# Shaping a minibinder for a bacterial DUF4154 protein

The binder covers a mostly helical surface of a bacterial DUF4154 domain-containing protein, where aromatic and aliphatic side chains lie alongside positively charged ones. The binder is a helical miniprotein of 65 residues. All structures and outcomes here are computed, and none comes from an assay.

Target sequence: MALLVAACLAAGHAPDARAQEAAPSEYQVKAAFLYNFAKFVEWPTEAFQDATSPFVIGVLGNDPFEGALDQTVRGKKVNGRAMAVRRLKEEALGGCHILFISASEKRPLWQILGCLKGSSVLTVGEMESFTQAGGIVNFVMKEGRVRFEINADGAERARLRVSSKLLALAKVVRDGKIGKD

Starting binder: DEELRRYIEFYRELFRGHPEAAERMREIVRGKKSPAEILEKLQELFASLSPAEVIRLLEQFFAEQ

Co-folded model of the target and the binder:
Amino acid sequence: MALLVAACLAAGHAPDARAQEAAPSEYQVKAAFLYNFAKFVEWPTEAFQDATSPFVIGVLGNDPFEGALDQTVRGKKVNGRAMAVRRLKEEALGGCHILFISASEKRPLWQILGCLKGSSVLTVGEMESFTQAGGIVNFVMKEGRVRFEINADGAERARLRVSSKLLALAKVVRDGKIGKD
Amino acid sequence: DEELRRYIEFYRELFRGHPEAAERMREIVRGKKSPAEILEKLQELFASLSPAEVIRLLEQFFAEQ
């Protein structure tokens, strides 16, 4: 009989004498992966303002996590840095280390990704052709389970080093673009 | 090769807390010849776990760092 602790309130339920949470949703799993991306990707030093600057996960568009991302990172650190979740507007996109681009975002991907050229932002989507457009990580649902692709060319252009541990979990793709373009 | 060996070791560590997946992994590694086929099957195995199991294994692996 599975029993979830009240401090982990993102899950579903099981019928039992004790209260049970429902099985974790798609976005609870995706939030767990975003936290793991922060641990298994290395950003260049210049991506941080100083040694006390937080690690920032931005959400662009309508936030589908409904609090799961905030709960996942609450009280946690990555490489000694506190983690922050920010709901962002276009002009602030380069101020985060991971940028989750919601499917609700109305602007075309090339425009959003173009604003990030030259920056070290791990872009994360959940939409067709995200990696072909130059995005780095794309969540894919397969048989009801969360999988993800990593665009190795995109990560390299952003000067992000992806751990082999994370690559072992991913379907690795390449967009074929050379250098900065 | 070396890259495949690193991936297999990662999955061995990841599945330490999941005896059924660890057993299935040993069958996959023992029965396959192609490195690409082994990696694909391990990824399929992890993806086949429930969302709760995926979250738990990721948290366990992370806590061991």
């Amino acid at each position: 009989m599975a029993l979830l602790v009240a401090a982990c309130l993102a899950a579903g339920h099981a019928p039992d004498a004790r209260a049970q949470e429902a099985a974790p949703s798609e976005y609870q799993v995706k939030a767990a992966f975003l936290y793991n991306f922060a641990k298994f990707v290395e950003w260049p030093t210049e991506a941080f303002q100083d040694a006390t600057s937080p690690f920032v996960i931005g959400v662009l568009g309508n936030d589908p996590f409904e609090g799961a991302l905030d709960q996942t990172v609450r009280g946690k650190k990555v490489n000694g840095r506190a983690m922050a979740v920010r709901r962002l507007k276009e002009e602030a996109l380069g101020g985060c280390h991971i940028l989750f681009i919601s499917a609700s975002e109305k602007r075309p991907l090339w425009q959003i990704l173009g604003c990030l050229k030259g920056s070290s932002v791990l872009t994360v989507g959940e939409m067709e052709s995200f990696t072909q457009a130059g995005g780095i990580v794309n969540f894919v649902m397969k048989e009801g389970r969360v999988r993800f692709e990593i665009n190795a060319d995109g990560a390299e252009r952003a000067r992000l080093r992806v751990s082999s541990k994370l690559l072992a979990l991913a379907k690795v793709v390449r967009d074929g673009k050379i250098g900065k373009d | 090769d070396e890259e495949l060996r690193r991936y297999i070791e990662f999955y061995r560590e990841l599945f330490r807390g999941h005896p059924e997946a660890a057993e299935r992994m040993r069958e996959i590694v023992r029965g396959k010849k192609s490195p690409a086929e082994i990696l694909e099957k391990l990824q399929e195995l992890f993806a086949s776990l429930s969302p709760a199991e995926v979250i738990r294994l990721l948290e366990q692996f992370f806590a061991e760092q």

## Design 1

Problem: How does swapping tyrosine 11 to phenylalanine, in the binder's first helix, affect recognition of the target?

Solution: Predicted recognition suffers, so the starting design stays. Both rings rest against target Ala168 and Leu169, but only tyrosine hydrogen-bonds to the Ala168 backbone. Losing that hydroxyl probably explains the decline.

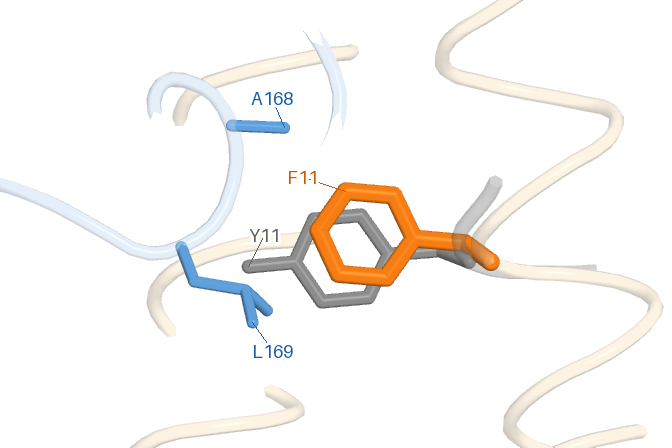
Tyrosine 11 to phenylalanine, with the old side chain gray, the new one orange, and target Ala168 and Leu169 blue. In every panel, a dashed line is a polar contact in that particular model; the text follows the consensus of the predictions, so the two can differ.

## Design 2

Problem: Swapping glutamine 65 to asparagine, at the binder's tail, makes a better binder. Agree or disagree?

Solution: Agree, it is predicted to bind better, and the swap is kept. Glutamine only grazes target Lys165. Asparagine hydrogen-bonds to it, lies against target Phe40, and bonds through its backbone to target Lys39. The shorter amide seems to fit this spot more closely.

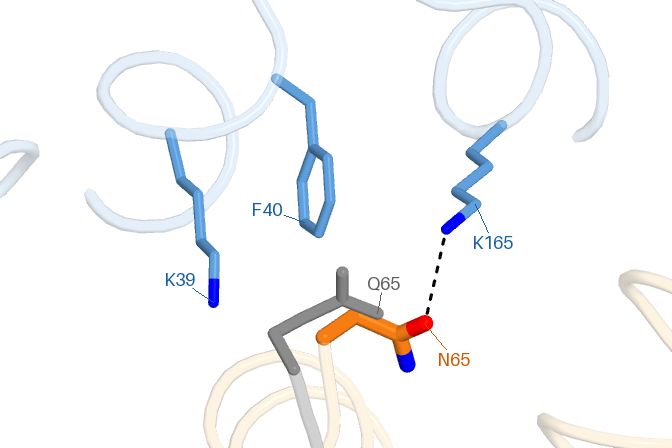
Glutamine 65 to asparagine, beside target Lys39, Phe40 and Lys165.

## Design 3

Problem: Characterise the outcome of swapping binder tyrosine 7 to tryptophan, tyrosine 11 to isoleucine and asparagine 65 to tryptophan.

Solution: Predicted binding is greatly impaired, and the swaps are dropped. No reliable complex emerges, so the new contacts are unknown. Removing the side chains that hydrogen-bond to target Ala168 and Lys165 may contribute, but no single swap can be blamed.

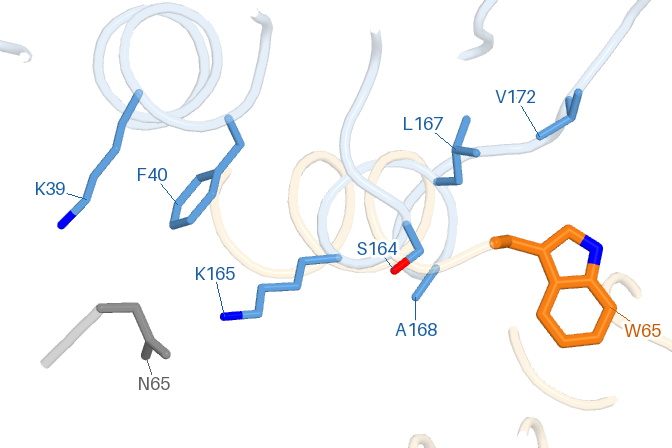
Asparagine 65 to tryptophan, overlaid on the earlier pose near target Lys39, Phe40 and Lys165.

## Design 4

Problem: Could swapping phenylalanine 61 to tryptophan, in the fourth helix, give the binder a tighter hold?

Solution: No, the predicted hold is far looser, so phenylalanine stays, touching target Phe40 and Lys165. The variant cannot be placed with confidence, which leaves the cause uncertain. The larger ring may fit poorly among its present neighbours.

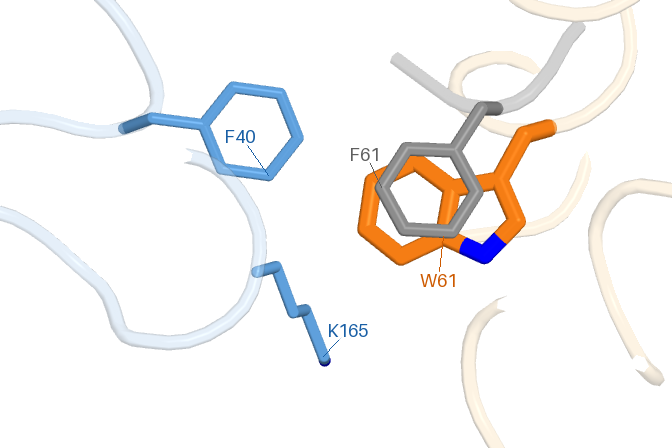
Phenylalanine 61 to tryptophan, with target Phe40 and Lys165.

## Design 5

Problem: Were the binder's third helix to carry glutamate 44 to aspartate, how would it fare?

Solution: It is expected to be on par with the best design so far, and the swap is not adopted. Glutamate scarcely meets target Arg147, whereas aspartate forms salt bridges with target Lys142 and Arg147. Such charge pairs may gain little over their interactions with water.

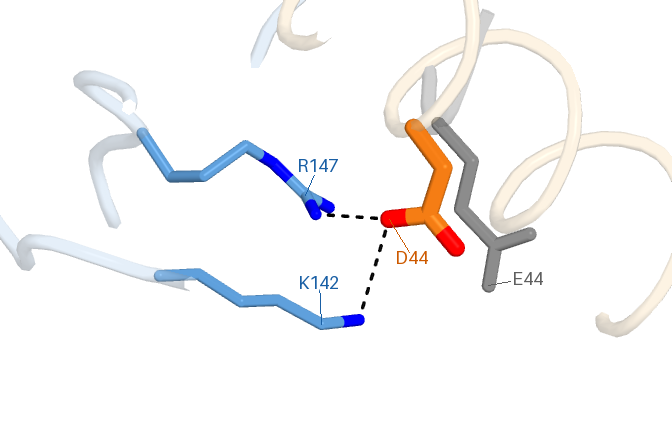
Glutamate 44 to aspartate, with target Lys142 and Arg147.

## Design 6

Problem: Is swapping serine 48 to tyrosine, in the binder's third helix, enhancing, neutral or detrimental for affinity?

Solution: It is predicted to be strongly detrimental, so serine stays. Serine only brushes target Arg145, and the variant has no dependable bound arrangement. There may be too little room for a ring, though the contacts do not establish this.

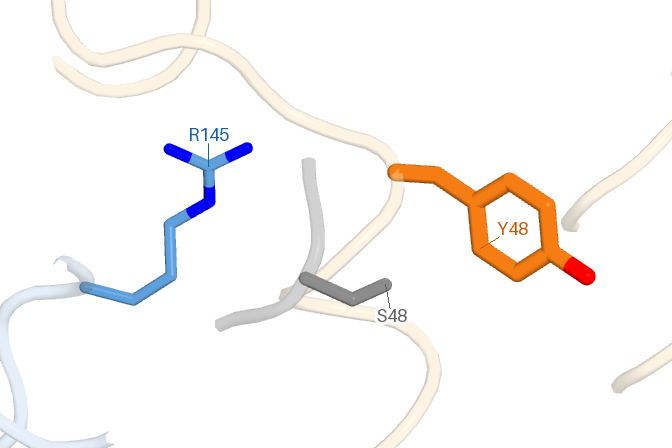
Serine 48 to tyrosine, overlaid on the earlier pose near target Arg145.

## Design 7

Problem: What happens to recognition on swapping binder glutamate 44 to arginine, leucine 49 to serine and phenylalanine 62 to valine?

Solution: Modelled recognition suffers badly, and all three are discarded. With no trustworthy complex, the causes are speculative. Arginine may repel target Arg147, and valine removes a ring that meets target Tyr35, Asn36 and Lys39. Binder Leu49, in a loop, has no lasting target contact but might support the fold.

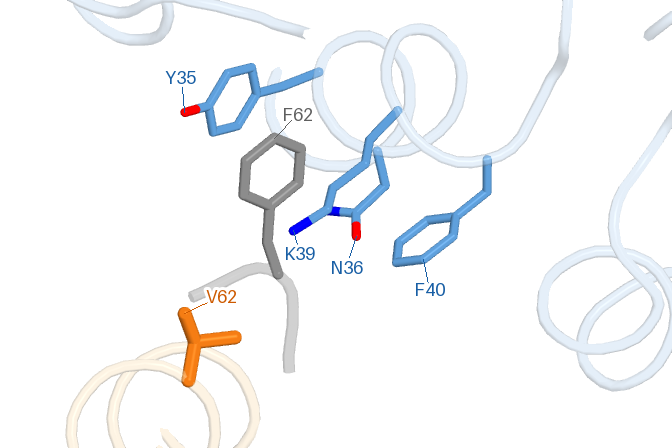
Phenylalanine 62 to valine, overlaid on the earlier pose near target Tyr35, Asn36, Lys39 and Phe40.

## Design 8

Problem: Swapping phenylalanine 10 to valine, in the binder's first helix, beats the best design so far. Agree or disagree?

Solution: Agree, computed binding improves, and valine is carried forward. It keeps the contacts with target Lys165 and Ala168 but gives up Leu169. Binder Glu13 gains a salt bridge to target Lys165, and binder Asn65 settles against the same lysine. The smaller side chain may let these polar partners approach.

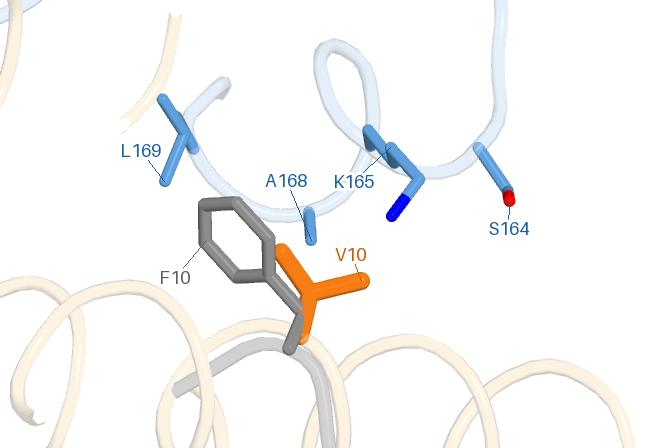
Phenylalanine 10 to valine, with target Lys165, Ala168 and Leu169.

## Design 9

Problem: Characterise the outcome of swapping asparagine 65 to glycine at the binder's tail.

Solution: Modelled binding is severely impaired, so asparagine stays. Glycine loses the hydrogen bonds to target Lys39 and Lys165 and hardly reaches Phe40. The salt bridge from binder Glu40 to target Arg147 also disappears. A flexible residue with no side chain probably leaves the tail unanchored.

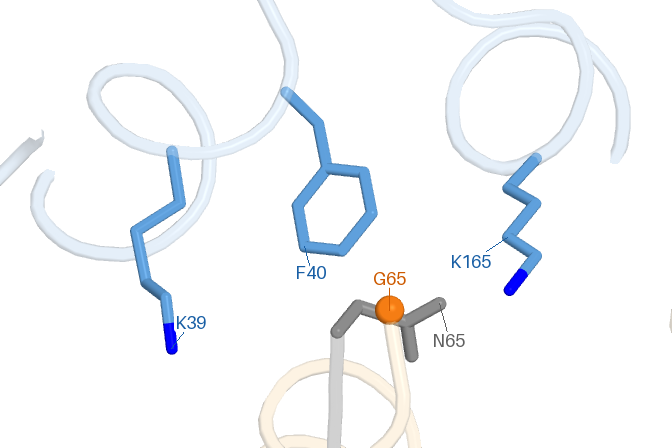
Asparagine 65 to glycine, with target Lys39, Phe40 and Lys165.

## Design 10

Problem: Could swapping tyrosine 7 to asparagine, phenylalanine 61 to tryptophan and phenylalanine 62 to serine tighten the binder's hold?

Solution: Yes, the predicted hold is tighter, and all three are kept. Binder Trp61 reaches target Leu169 as well as Phe40 and Lys165. Binder Ser62 retains the backbone hydrogen bond to target Lys39 but leaves Tyr35 and Asn36. In the first helix, binder Asn7 keeps target Ala168 while releasing Ser164 and Leu167.

The same tryptophan fares much worse in design 4. Smaller residues nearby, including the binder's earlier Val10, may now make room for it, but no swap can be credited alone.

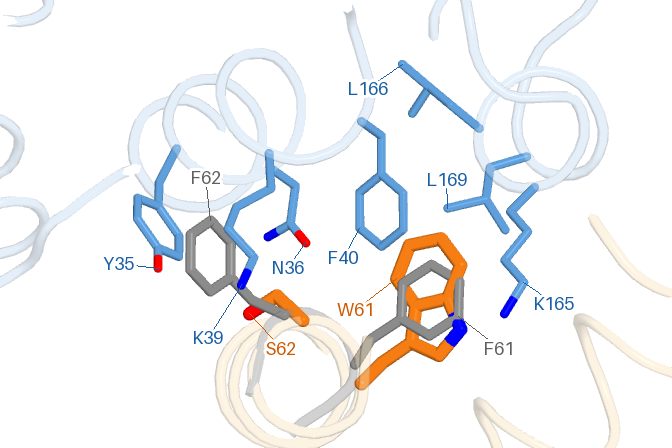
Phenylalanine 62 to serine and phenylalanine 61 to tryptophan, with target Lys39, Phe40, Lys165 and Leu169.

## Design 11

Problem: Were the binder to carry asparagine 7 to glutamate, leucine 39 to isoleucine and leucine 58 to arginine, how would it fare?

Solution: It is expected to fare far worse than the best design so far, and none is kept. No convincing complex is predicted. Binder Leu58, in the fourth helix, normally nestles against target Ala32, Phe33 and Asn36, where burying a charge could be costly. The other swaps, both near target Ala168, may also matter.

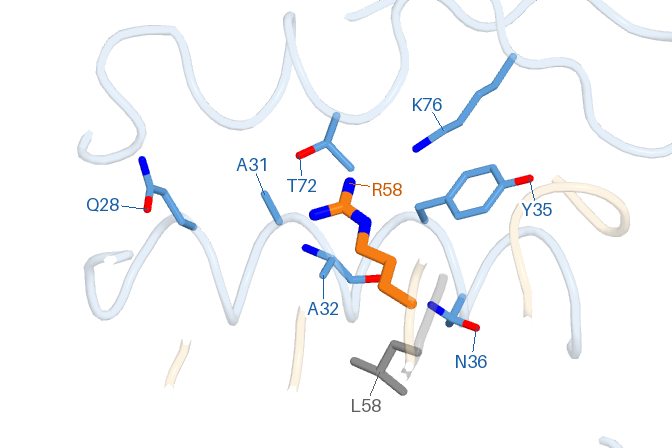
Leucine 58 to arginine, overlaid on the earlier pose near target Ala32, Tyr35 and Asn36.

## Design 12

Problem: Classify isoleucine 55 to tryptophan, in the binder's fourth helix: enhancing, neutral or detrimental?

Solution: It is strongly detrimental to predicted affinity, and isoleucine stays. Tryptophan still meets target Gln28 and Ala32 but trades Val29 for Pro24. Binder Glu40 and Gln43 both lose their bonds to target Arg147, suggesting that the bulky ring shifts the binder.

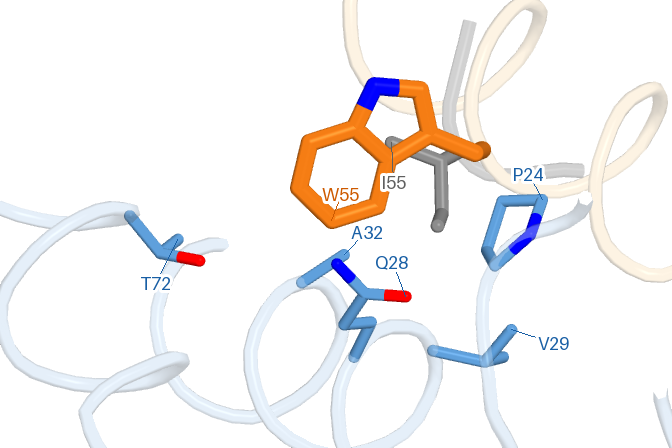
Isoleucine 55 to tryptophan, with target Pro24, Gln28, Val29 and Ala32.

## Design 13

Problem: How does swapping glutamine 43 to tryptophan, in the binder's third helix, affect recognition?

Solution: Predicted recognition suffers, so glutamine stays. Its amide hydrogen-bonds to target Arg147 and to the backbone of target Ala168 and Ala170. Tryptophan leans on target Arg147 and Leu169 without making those bonds, and its nonpolar contact apparently cannot compensate.

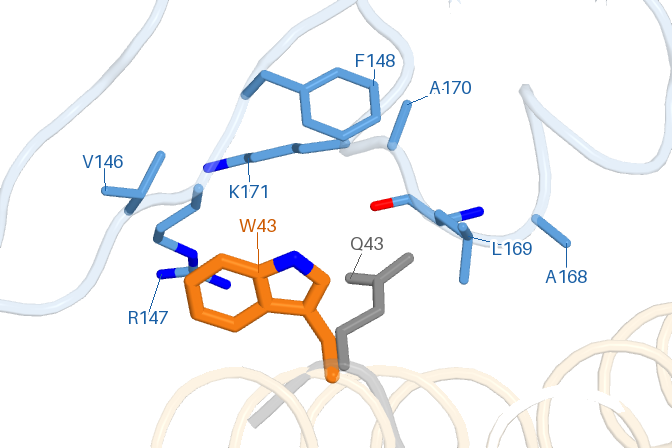
Glutamine 43 to tryptophan, with target Arg147, Ala168, Leu169 and Ala170.

## Design 14

Problem: Swapping leucine 39 to phenylalanine, isoleucine 55 to arginine and asparagine 65 to tyrosine improves the binder. Agree or disagree?

Solution: Disagree, it is predicted to bind far worse, and the swaps are dropped. Binder Phe39 makes fuller contact with target Ala168, and binder Tyr65 preserves the tail's contacts. However, binder Arg55 loses target Val29 and Ala32, while binder Glu40 and Gln43 lose their bonds to target Arg147. The resemblance to design 12 makes position 55 a suspect, without isolating it.

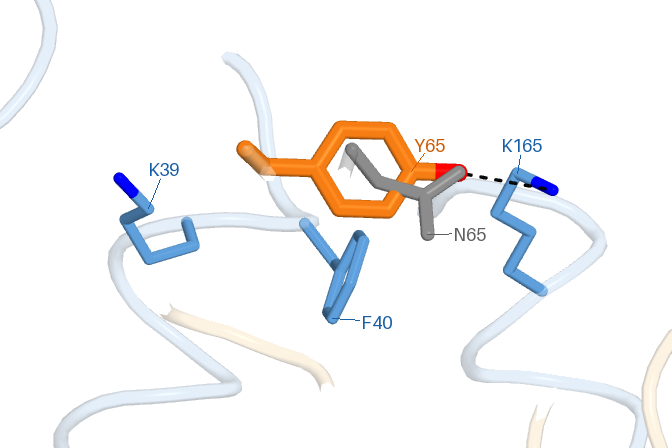
Asparagine 65 to tyrosine, with target Lys39, Phe40 and Lys165.

## Design 15

Problem: Characterise the outcome of swapping binder alanine 47 to isoleucine, proline 51 to tyrosine and leucine 58 to phenylalanine.

Solution: Computed binding is greatly impaired, and none is kept. In the third helix, binder Ile47 touches target Arg145 and Arg147, as alanine does. In the fourth, binder Tyr51 spreads beyond target Val29 to residues including Pro24 and Val146, and binder Phe58 adds target Leu169. Yet binder Glu40 and Gln43 again lose their bonds to target Arg147, so the combined bulk may displace more valuable contacts.

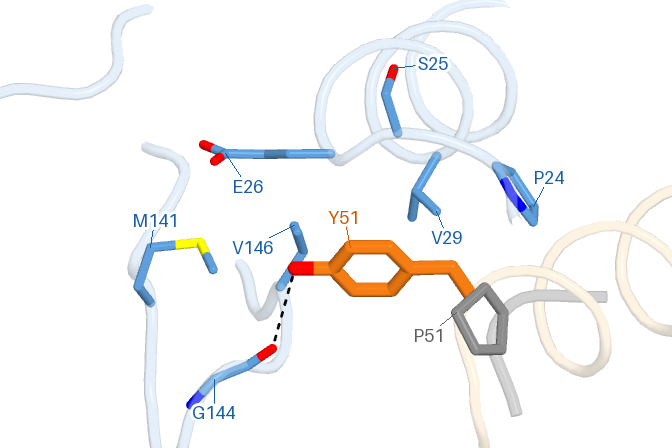
Proline 51 to tyrosine, with target Pro24, Val29, Gly144 and Val146.

## What this target wants

The overall best is design 10, predicted to bind far better than the start. It carries the new binder residues Asn7, Val10, Trp61, Ser62 and Asn65.

Final binder: DEELRRNIEVYRELFRGHPEAAERMREIVRGKKSPAEILEKLQELFASLSPAEVIRLLEQWSAEN

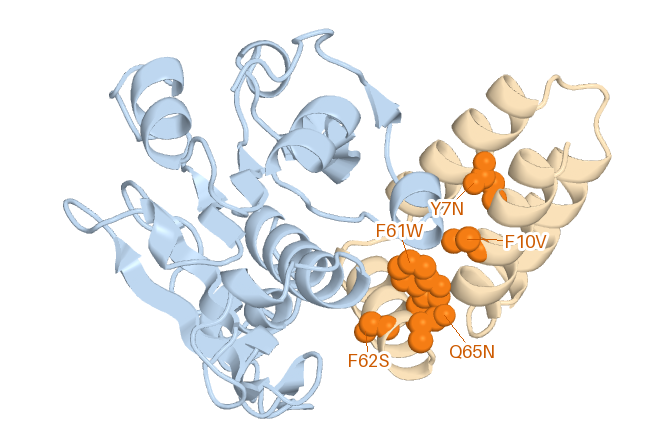
The final complex, with the target pale blue, the binder pale orange and the changed side chains as orange spheres.

The predictions favor a nonpolar contact surface supported by well-placed polar groups. Binder Ile55 and Leu58 supply medium-sized aliphatic side chains for target Val29, Ala32 and Phe33. An aromatic ring at binder position 61 covers target Phe40, with tryptophan favored only in the design that also has smaller residues at 7, 10 and 62.

Among polar groups, the predictions favor the hydroxyl of binder Tyr11 and the amide of binder Gln43 against the target backbone around Ala168. Binder Glu40 and Gln43 engage target Arg147, while binder Glu13 and the short amide of Asn65 engage target Lys165, beside a compact Val10.

The predictions disfavor large rings at binder positions 43, 48 and 55, and glycine at 65. Arginine at 44, 55 or 58 is also suspect, though it appears only in combined swaps. Added contacts alone are a poor guide, especially when the bonds to target Arg147 are lost in exchange.